# A nanobody against a Rap1a/Tai family immunity protein

Our target is a Rap1a/Tai family immunity protein from Polynucleobacter: MKYRLYILASSLYVMATAQAVAQEKIRVPSTQEVISTCKTPSSPESRSFCIGYVTAVYDSYMVSRKPKKVESLICMNQPASTRDEVIADLTKWSDKHPEYAMEPAAGNILRFFSERFPCKKSVKR

Our starting nanobody, numbered sequentially along its chain, is: QVQLVESGGGLVQAGGSLRLSCAASGSTVSNYAMGWYRQAPGKQRELVAAISSSGSIYYADSVKGRFTLSRDNAKNTVYLQMNSLKPEDTAVYYCNVGSNPGYWGQGTQVTVSS

Backbone model:
């Protein structure tokens, strides 16, 4: 009796876990996919993913410039904006550029940062 | 997950018109950016026109003034009106939704004869 109930419970558990395991493919997220997580105010988890992803892209870019002394296209000397303001600017920028929506998110996040926080050396007056 | 069905392609003489449709299921098309792409034999797939969730529209320079992108939210469908077609417009046309960049529709062939 006890053993039969354990076997049935084990079988139900295995079937439930097998059906619940939907394999997520490893893939590069699109700009729209990342930006949509930035626009979900009722989901703290999605918001945290947005902030984490955007921050990681920026940090990874900046780290990659140091060993080679390659000039950065992003100059964030004294941020006048909060993190939330930058994320809001990113979402507005993305909405103006539907041509970027299906492109990899990391490239367009860096494009946004370079436009929002440009380096002055390229200014011609 | 969004499933996409392209239709409206065909054979047309230069100067003619076609209207492509991209019907979506599984999600509301107006919540996402959507784009029309084309791929001619031996060439890379290129963006032709795109519309944002807010309604901002982009056209490639090669199609500006000839192609018009529109969205019908009631039918969950996006249209590409192609006027003044040229032989250079010959390609397979694909629609794609920004939430699922790895999933393309089947495509629809557009052939413009001279």
């Amino acid at each position: 009796m006890k053993y039969r109930l354990y076997i049935l419970a084990s079988s139900l558990y295995v079937m439930a876990t097998a059906q619940a395991v939907a394999q997520e493919k490893i893939r590069v997220p699109s700009t729209q996919e990342v930006i949509s997580t930035c626009k979900t105010p009722s989901s703290p988890e999605s918001r945290s993913f947005c902030i984490g992803y955007v921050t990681a892209v920026y940090d990874s870019y900046m780290v990659s410039r140091k060993p080679k002394k390659v000039e950065s296209l992003i100059c964030m000397n004294q941020p006048a904006s909060t993190r939330d303001e930058v994320i809001a600017d990113l979402t507005k920028w993305s909405d103006k550029h539907p041509e970027y929506a299906m492109e990899p998110a990391a490239g367009n996040i860096l494009r946004f940062f370079s436009e929002r926080f440009p380096c002055k050396k390229s200014v011609k007056r | 997950q969004v499933q996409l069905v392209e239709s409206g392609g065909g054979l047309v003489q230069a100067g003619g018109s076609l209207r492509l449709s991209c019907a979506a299921s599984g999600s509301t098309v107006s919540n996402y950016a959507m784009g029309w792409y084309r791929q001619a034999p031996g060439k890379q797939r290129e963006l032709v026109a795109a519309i944002s969730s807010s309604g901002s529209i982009y056209y490639a320079d090669s199609v500006k003034g000839r192609f018009t992108l529109s969205r019908d939210n009631a039918k969950n469908t996006v249209y590409l009106q192609m006027n003044s077609l040229k032989p250079e417009d010959t390609a397979v046309y694909y629609c794609n939704v920004g939430s699922n960049p790895g999933y393309w529709g089947q495509g629809t062939q557009v052939t413009v004869s001279s």

Every structure and outcome here is computed, and none comes from a measurement.

## Across the CDR loops

We begin with the nanobody's Ser52 to Met, in CDR2, and predicted binding is essentially unchanged. Serine hydrogen-bonds to the backbone of target Asp95 and rests against target Pro98. Methionine meets target Gln32 instead, in a different pose. We keep the starting design.

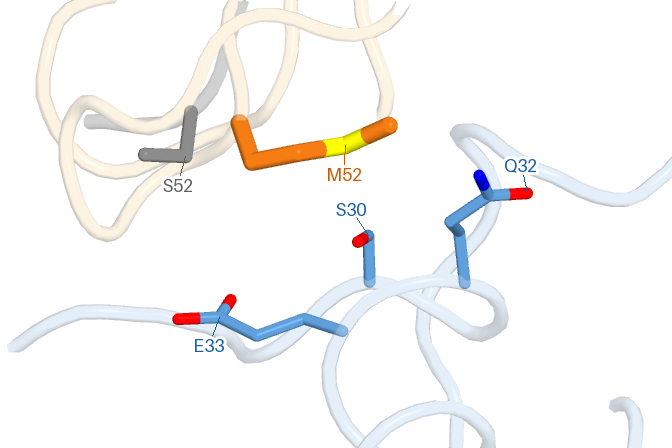
Ser52 to Met, with the old side chain gray, the new one orange, and target Ser30, Gln32 and Glu33 blue. Throughout, dashed lines are the polar contacts of just the one model drawn; only those that persist from model to model count as bonds in the text.

Next is Ala33 to Pro, in CDR1, which reduces predicted binding. Alanine only grazes the target's Gln32, Ala101 and Met102, and the mutant has no reliable pose. Proline may constrain the backbone unfavorably.

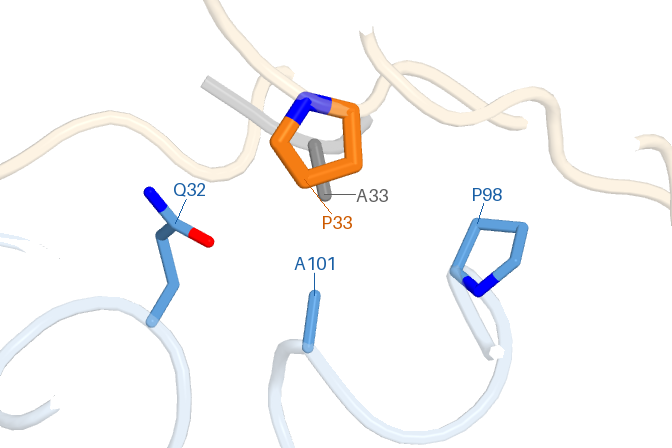
Ala33 to Pro, with target Gln32, Pro98 and Ala101.

In CDR3, Ser99 to Tyr reduces predicted binding. Serine lightly brushes target Ser30 and Glu33, while the tyrosine version cannot be placed with confidence. Perhaps the ring is awkward to accommodate here.

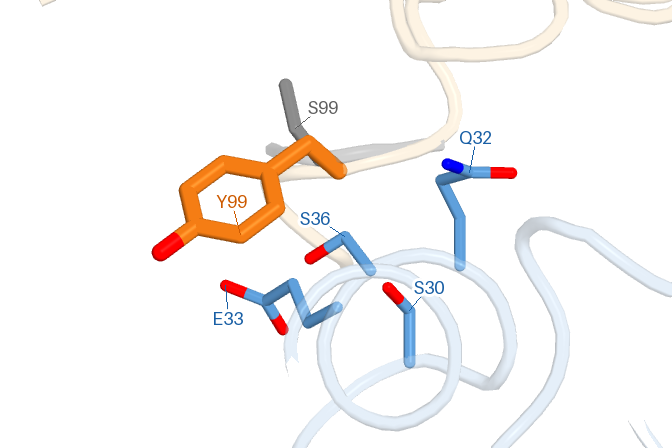
Ser99 to Tyr, with target Ser30, Gln32, Glu33 and Ser36.

Now we pair Asn31 to Asp in CDR1 with Ser56 to Thr in CDR2, and predicted binding is improved. Position 31 goes from skimming target Gln32 to having no stable contact, and the nanobody's Tyr32 also leaves that glutamine. Position 56 moves from target Pro98 to target Lys96, where threonine's extra methyl may suit the lysine's hydrocarbon stem. We cannot credit either mutation alone, and both go forward in the best design so far.

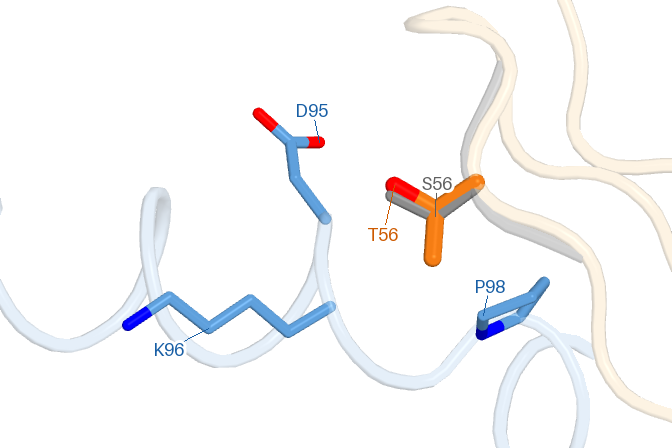
Ser56 to Thr, with target Asp95, Lys96 and Pro98.

On that design, we combine Ala33 to Pro with Ser99 to Tyr. Predicted binding is greatly reduced, and no dependable pose emerges. Beforehand, Ser99 sits loosely beside target Arg27, Ser30, Gln32 and Glu33, while Ala33 has a backbone hydrogen bond to target Gln32. Proline lacks an amide hydrogen and could disrupt that bond, though either mutation may contribute.

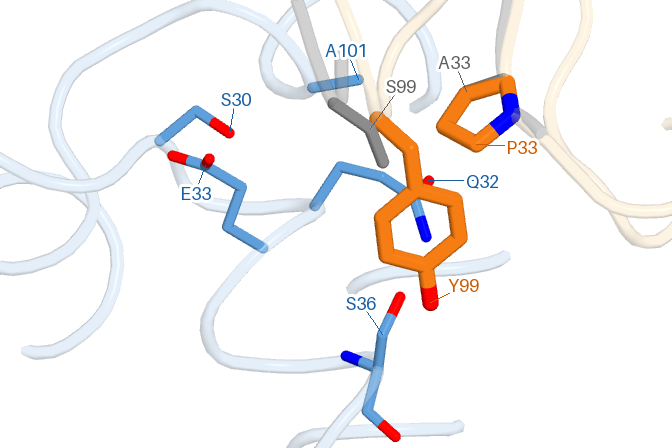
Ala33 to Pro and Ser99 to Tyr, with target Ser30, Gln32, Glu33, Ser36 and Ala101.

Within CDR2, Ser52 to Pro together with Tyr58 to Trp sharply reduces predicted binding. The serine holds target Asp95 and Pro98, and the tyrosine lies against target Glu99. Losing hydroxyls and adding bulk could both matter, but we have no trustworthy mutant pose to inspect.

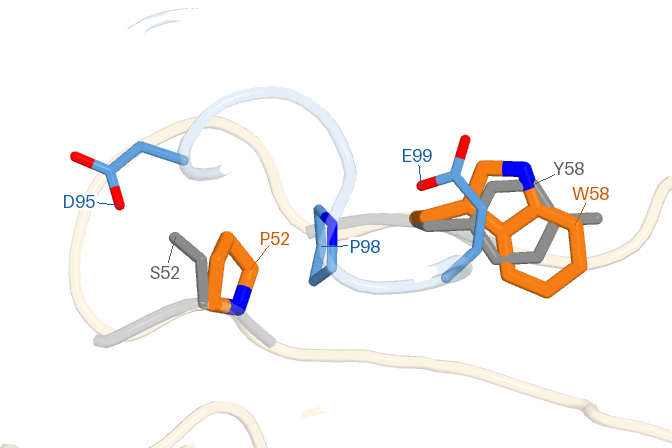
Ser52 to Pro and Tyr58 to Trp, with target Asp95, Pro98 and Glu99.

What about Tyr58 to Phe, with Pro101 to Phe in CDR3? Predicted binding is greatly reduced. Tyr58 had been touching target Glu99, and Pro101 target Ser30, but now the whole placement is uncertain. We cannot separate the missing hydroxyl from the bulkier, less constrained CDR3.

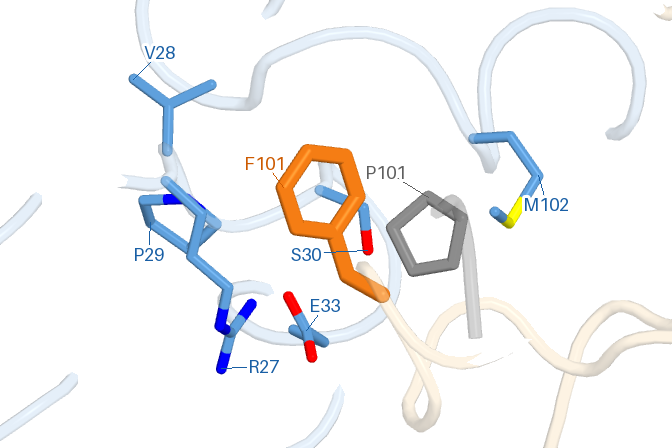
Pro101 to Phe, with target Arg27, Val28, Pro29, Ser30, Glu33 and Met102.

With Gly98 to Asp, in CDR3, predicted binding is strongly reduced. Glycine's backbone hydrogen-bonds to target Ser30, whereas the mutant finds no convincing pose. Such a close approach may leave little room for a charged side chain.

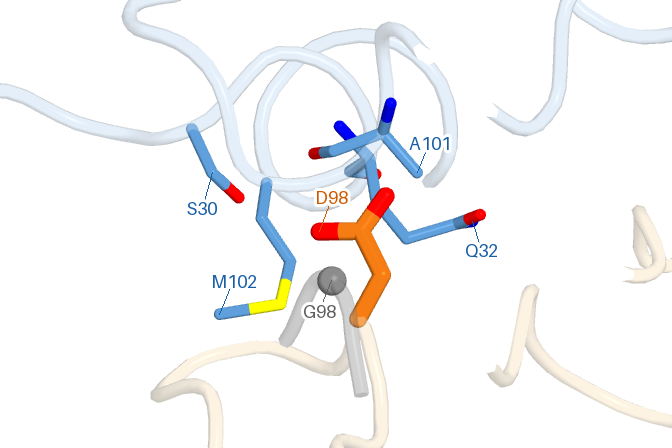
Gly98 to Asp, with target Ser30, Gln32, Ala101 and Met102.

## Around the target's Pro98

Our next step is Ala33 to Val, in CDR1, and predicted binding is improved. The backbone bond to target Gln32 gives way to packing against target Pro98 and Ala101, a nonpolar patch that plausibly suits valine's short branches.

The pose shifts as well. The nanobody's Tyr32 reaches target Ser36, its Ser53 hydrogen-bonds to target Asp95, and its Ser54 settles against the same aspartate. In CDR3, Asn96 releases target Met102, while Gly98 and Pro101 leave target Ser30. Valine joins the best design so far.

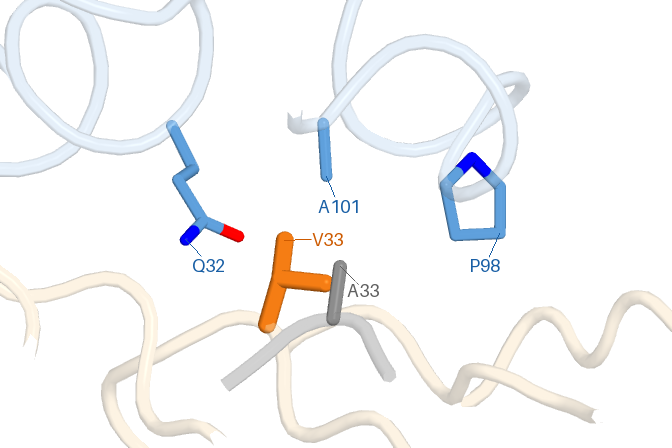
Ala33 to Val, with target Gln32, Pro98 and Ala101.

Changing Tyr58 to Asn greatly reduces predicted binding. The ring had lain against target Glu99, and without it no clear pose appears. Asparagine probably offers too little surface to replace it.

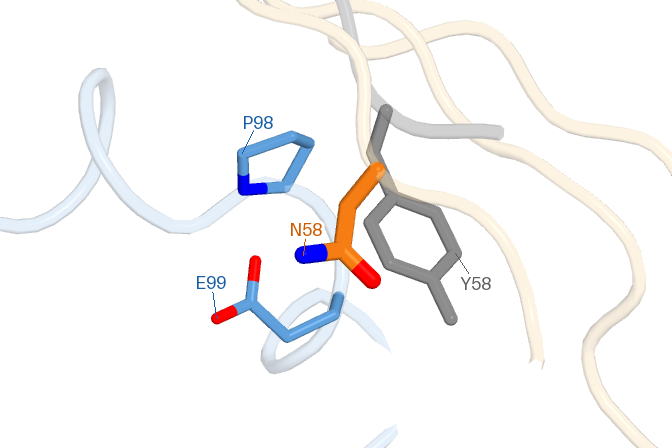
Tyr58 to Asn, with target Pro98 and Glu99.

Ala50 to Val, in CDR2, leaves predicted binding roughly unchanged. Both side chains touch target Pro98, so the additional carbons seem to add little. We stay with alanine.

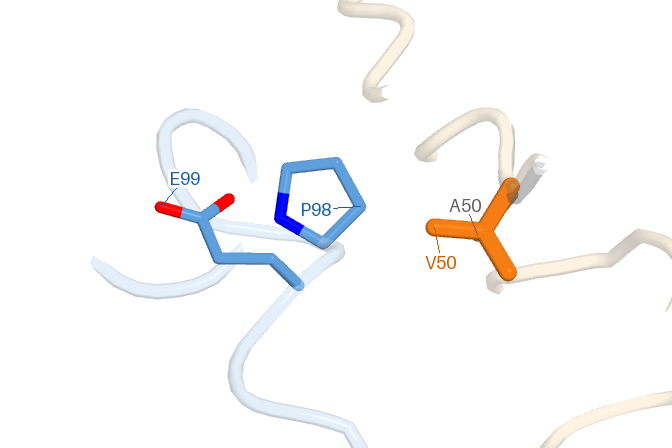
Ala50 to Val, with target Pro98 and Glu99.

Now take Ala50 to Thr with Ser53 to Leu: predicted binding is sharply reduced, with no reliable pose. Ala50 had contacted target Pro98, and Ser53 had hydrogen-bonded to target Lys39 and Asp95. Leucine's side chain cannot make those bonds, which makes it a suspect, but threonine also brings a polar group beside the target's proline.

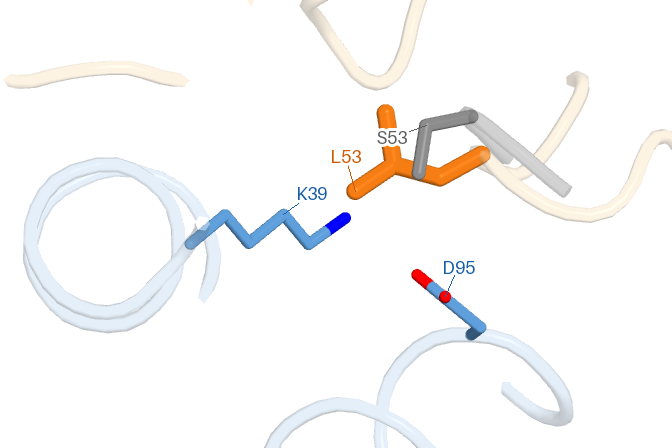
Ser53 to Leu, with target Lys39 and Asp95.

When we change Ser52 to Asn, predicted binding is greatly reduced. Serine nestles against target Asp95 and Pro98 and bonds to the Asp95 backbone, while the mutant's placement is unresolved. This arrangement may need a small side chain, since methionine was tolerated earlier in a different pose.

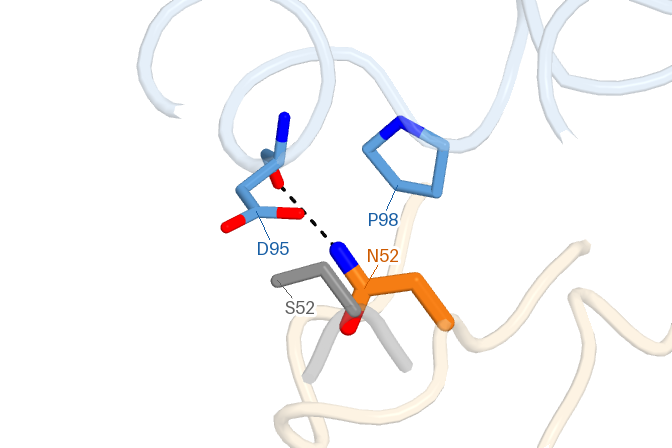
Ser52 to Asn, with target Asp95 and Pro98.

Back in CDR1, Val33 to Tyr reduces predicted binding. Tyrosine retains target Pro98 and Ala101 and adds target Gln32, and the nanobody's Tyr58 also reaches that proline. However, its Ala50 and Ser52 lose their packing there, and its Ser53 loses the bond to target Asp95. The larger ring seems to gain contact at the expense of those small CDR2 residues.

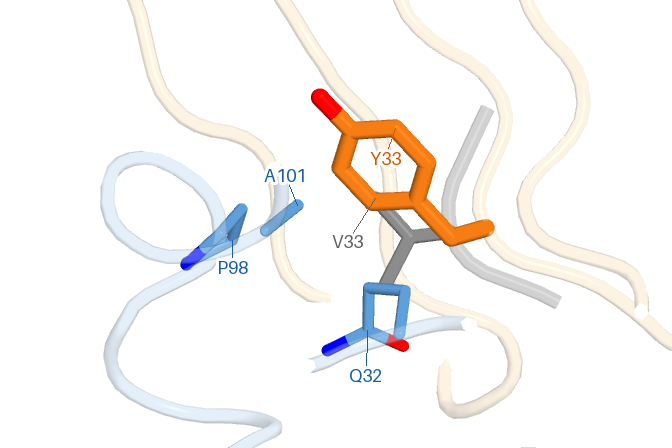
Val33 to Tyr, with target Gln32, Pro98 and Ala101.

## CDR3 and the target's Glu33

We try Ser99 to Tyr on the design carrying Val33, and predicted binding is reduced. Serine only skims target Gln32, Glu33 and Ser36, whereas tyrosine presses against that glutamate. The nanobody's Tyr32 switches from target Ser36 to target Gln32, its Val33 backbone bonds to that glutamine, and its Asn96 meets target Met102. Meanwhile, hydrogen bonds disappear from Asn96 to target Gln32 and from Asn100 to the target's Glu33 backbone. The new packing apparently fails to repay those losses.

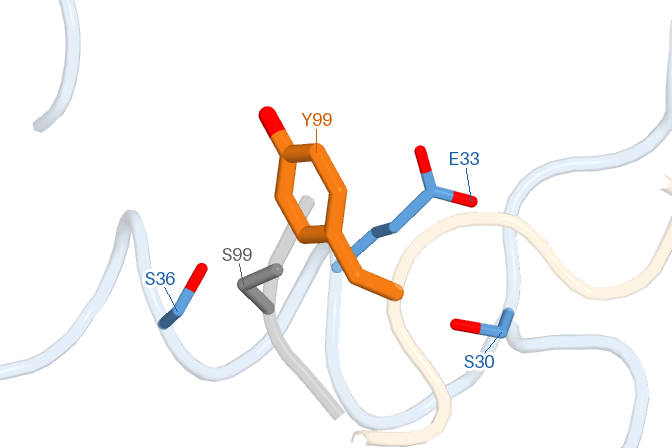
Ser99 to Tyr, with target Ser30, Glu33 and Ser36.

With Pro101 to Met, predicted binding is strongly reduced. Proline hardly reaches target Glu33, while methionine spreads across target Val28, Pro29, Ser30 and Met102 in a shifted pose. The nanobody's Gly98 regains its backbone bond to target Ser30, and its Ser54 trades packing for a hydrogen bond with target Asp95. But its Tyr32 leaves target Ser36, and its Ser53 loses the bond to target Lys39. Proline may matter more for shaping the loop than for touching the target.

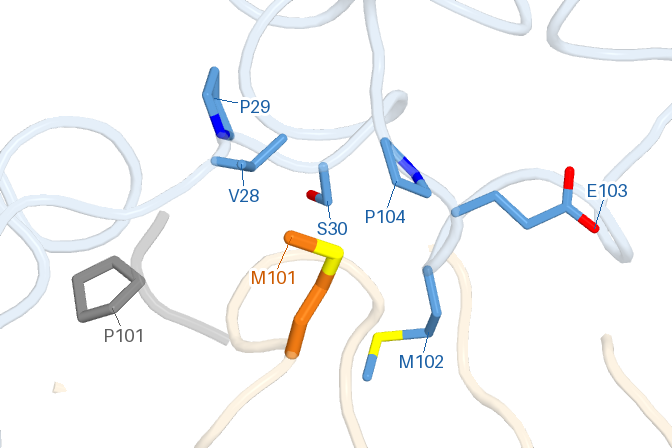
Pro101 to Met, with target Val28, Pro29, Ser30, Met102, Glu103 and Pro104.

One position along, Gly102 to Thr improves predicted binding. Threonine keeps glycine's backbone hydrogen bond to target Glu33, packs against that residue, and adds side-chain hydrogen bonds to target Gln32 and Glu33. Its hydroxyl suits these polar partners, apparently outweighing the bonds that the nanobody's Asn96 and Asn100 lose to the same pair. We keep this mutation.

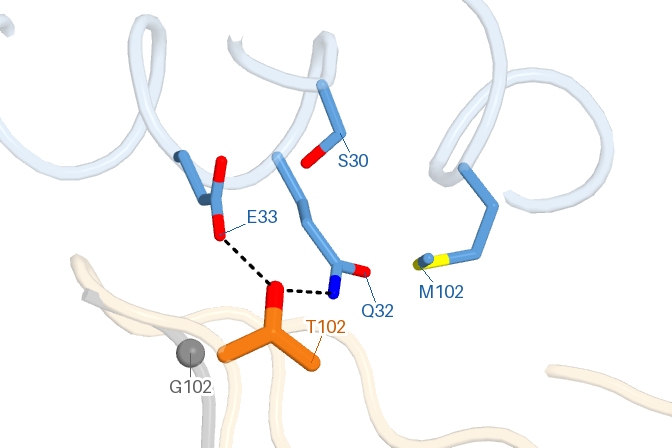
Gly102 to Thr, with target Ser30, Gln32, Glu33 and Met102.

## The whole interface

The best design overall carries Asn31 to Asp, Ala33 to Val, Ser56 to Thr and Gly102 to Thr. Its predicted binding is greatly improved over the start, although confidence in the modelled interface is moderate.

Here is its sequence: QVQLVESGGGLVQAGGSLRLSCAASGSTVSDYVMGWYRQAPGKQRELVAAISSSGTIYYADSVKGRFTLSRDNAKNTVYLQMNSLKPEDTAVYYCNVGSNPTYWGQGTQVTVSS

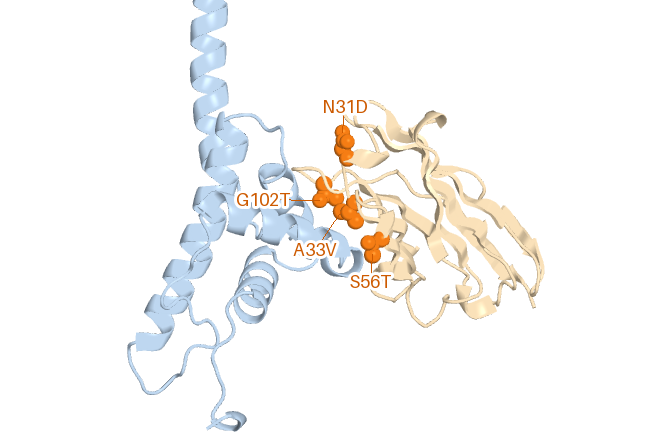
The final complex, with the target pale blue, the nanobody pale orange and the mutated side chains as orange spheres.

So what does this target want? Around its Pro98 and Ala101, the predictions favor compact nonpolar side chains: valine at nanobody position 33, and alanine or valine at 50. Around its Asp95, Lys96 and Lys39, they favor small hydroxyl-bearing residues in CDR2, with Ser52 and Ser53 making hydrogen bonds and Ser54 and Thr56 packing alongside. At its Gln32 and Glu33, they favor a short hydrogen-bonding side chain, the nanobody's Thr102.

Larger residues complete the modelled interface. The nanobody's Tyr58 and framework Leu47 cover target Glu99, its framework Tyr37 and Trp104 cover target Met102, and its Tyr32 and Asn100 meet target Ser36.

On the nanobody, the predictions argue against proline or tyrosine at 33, asparagine at 52 or 58, aspartate at 98, tyrosine at 99 and methionine at 101. They favor modest additions that preserve CDR2's hydrogen bonds, because a bulky side chain can touch more of this target and still reduce predicted binding.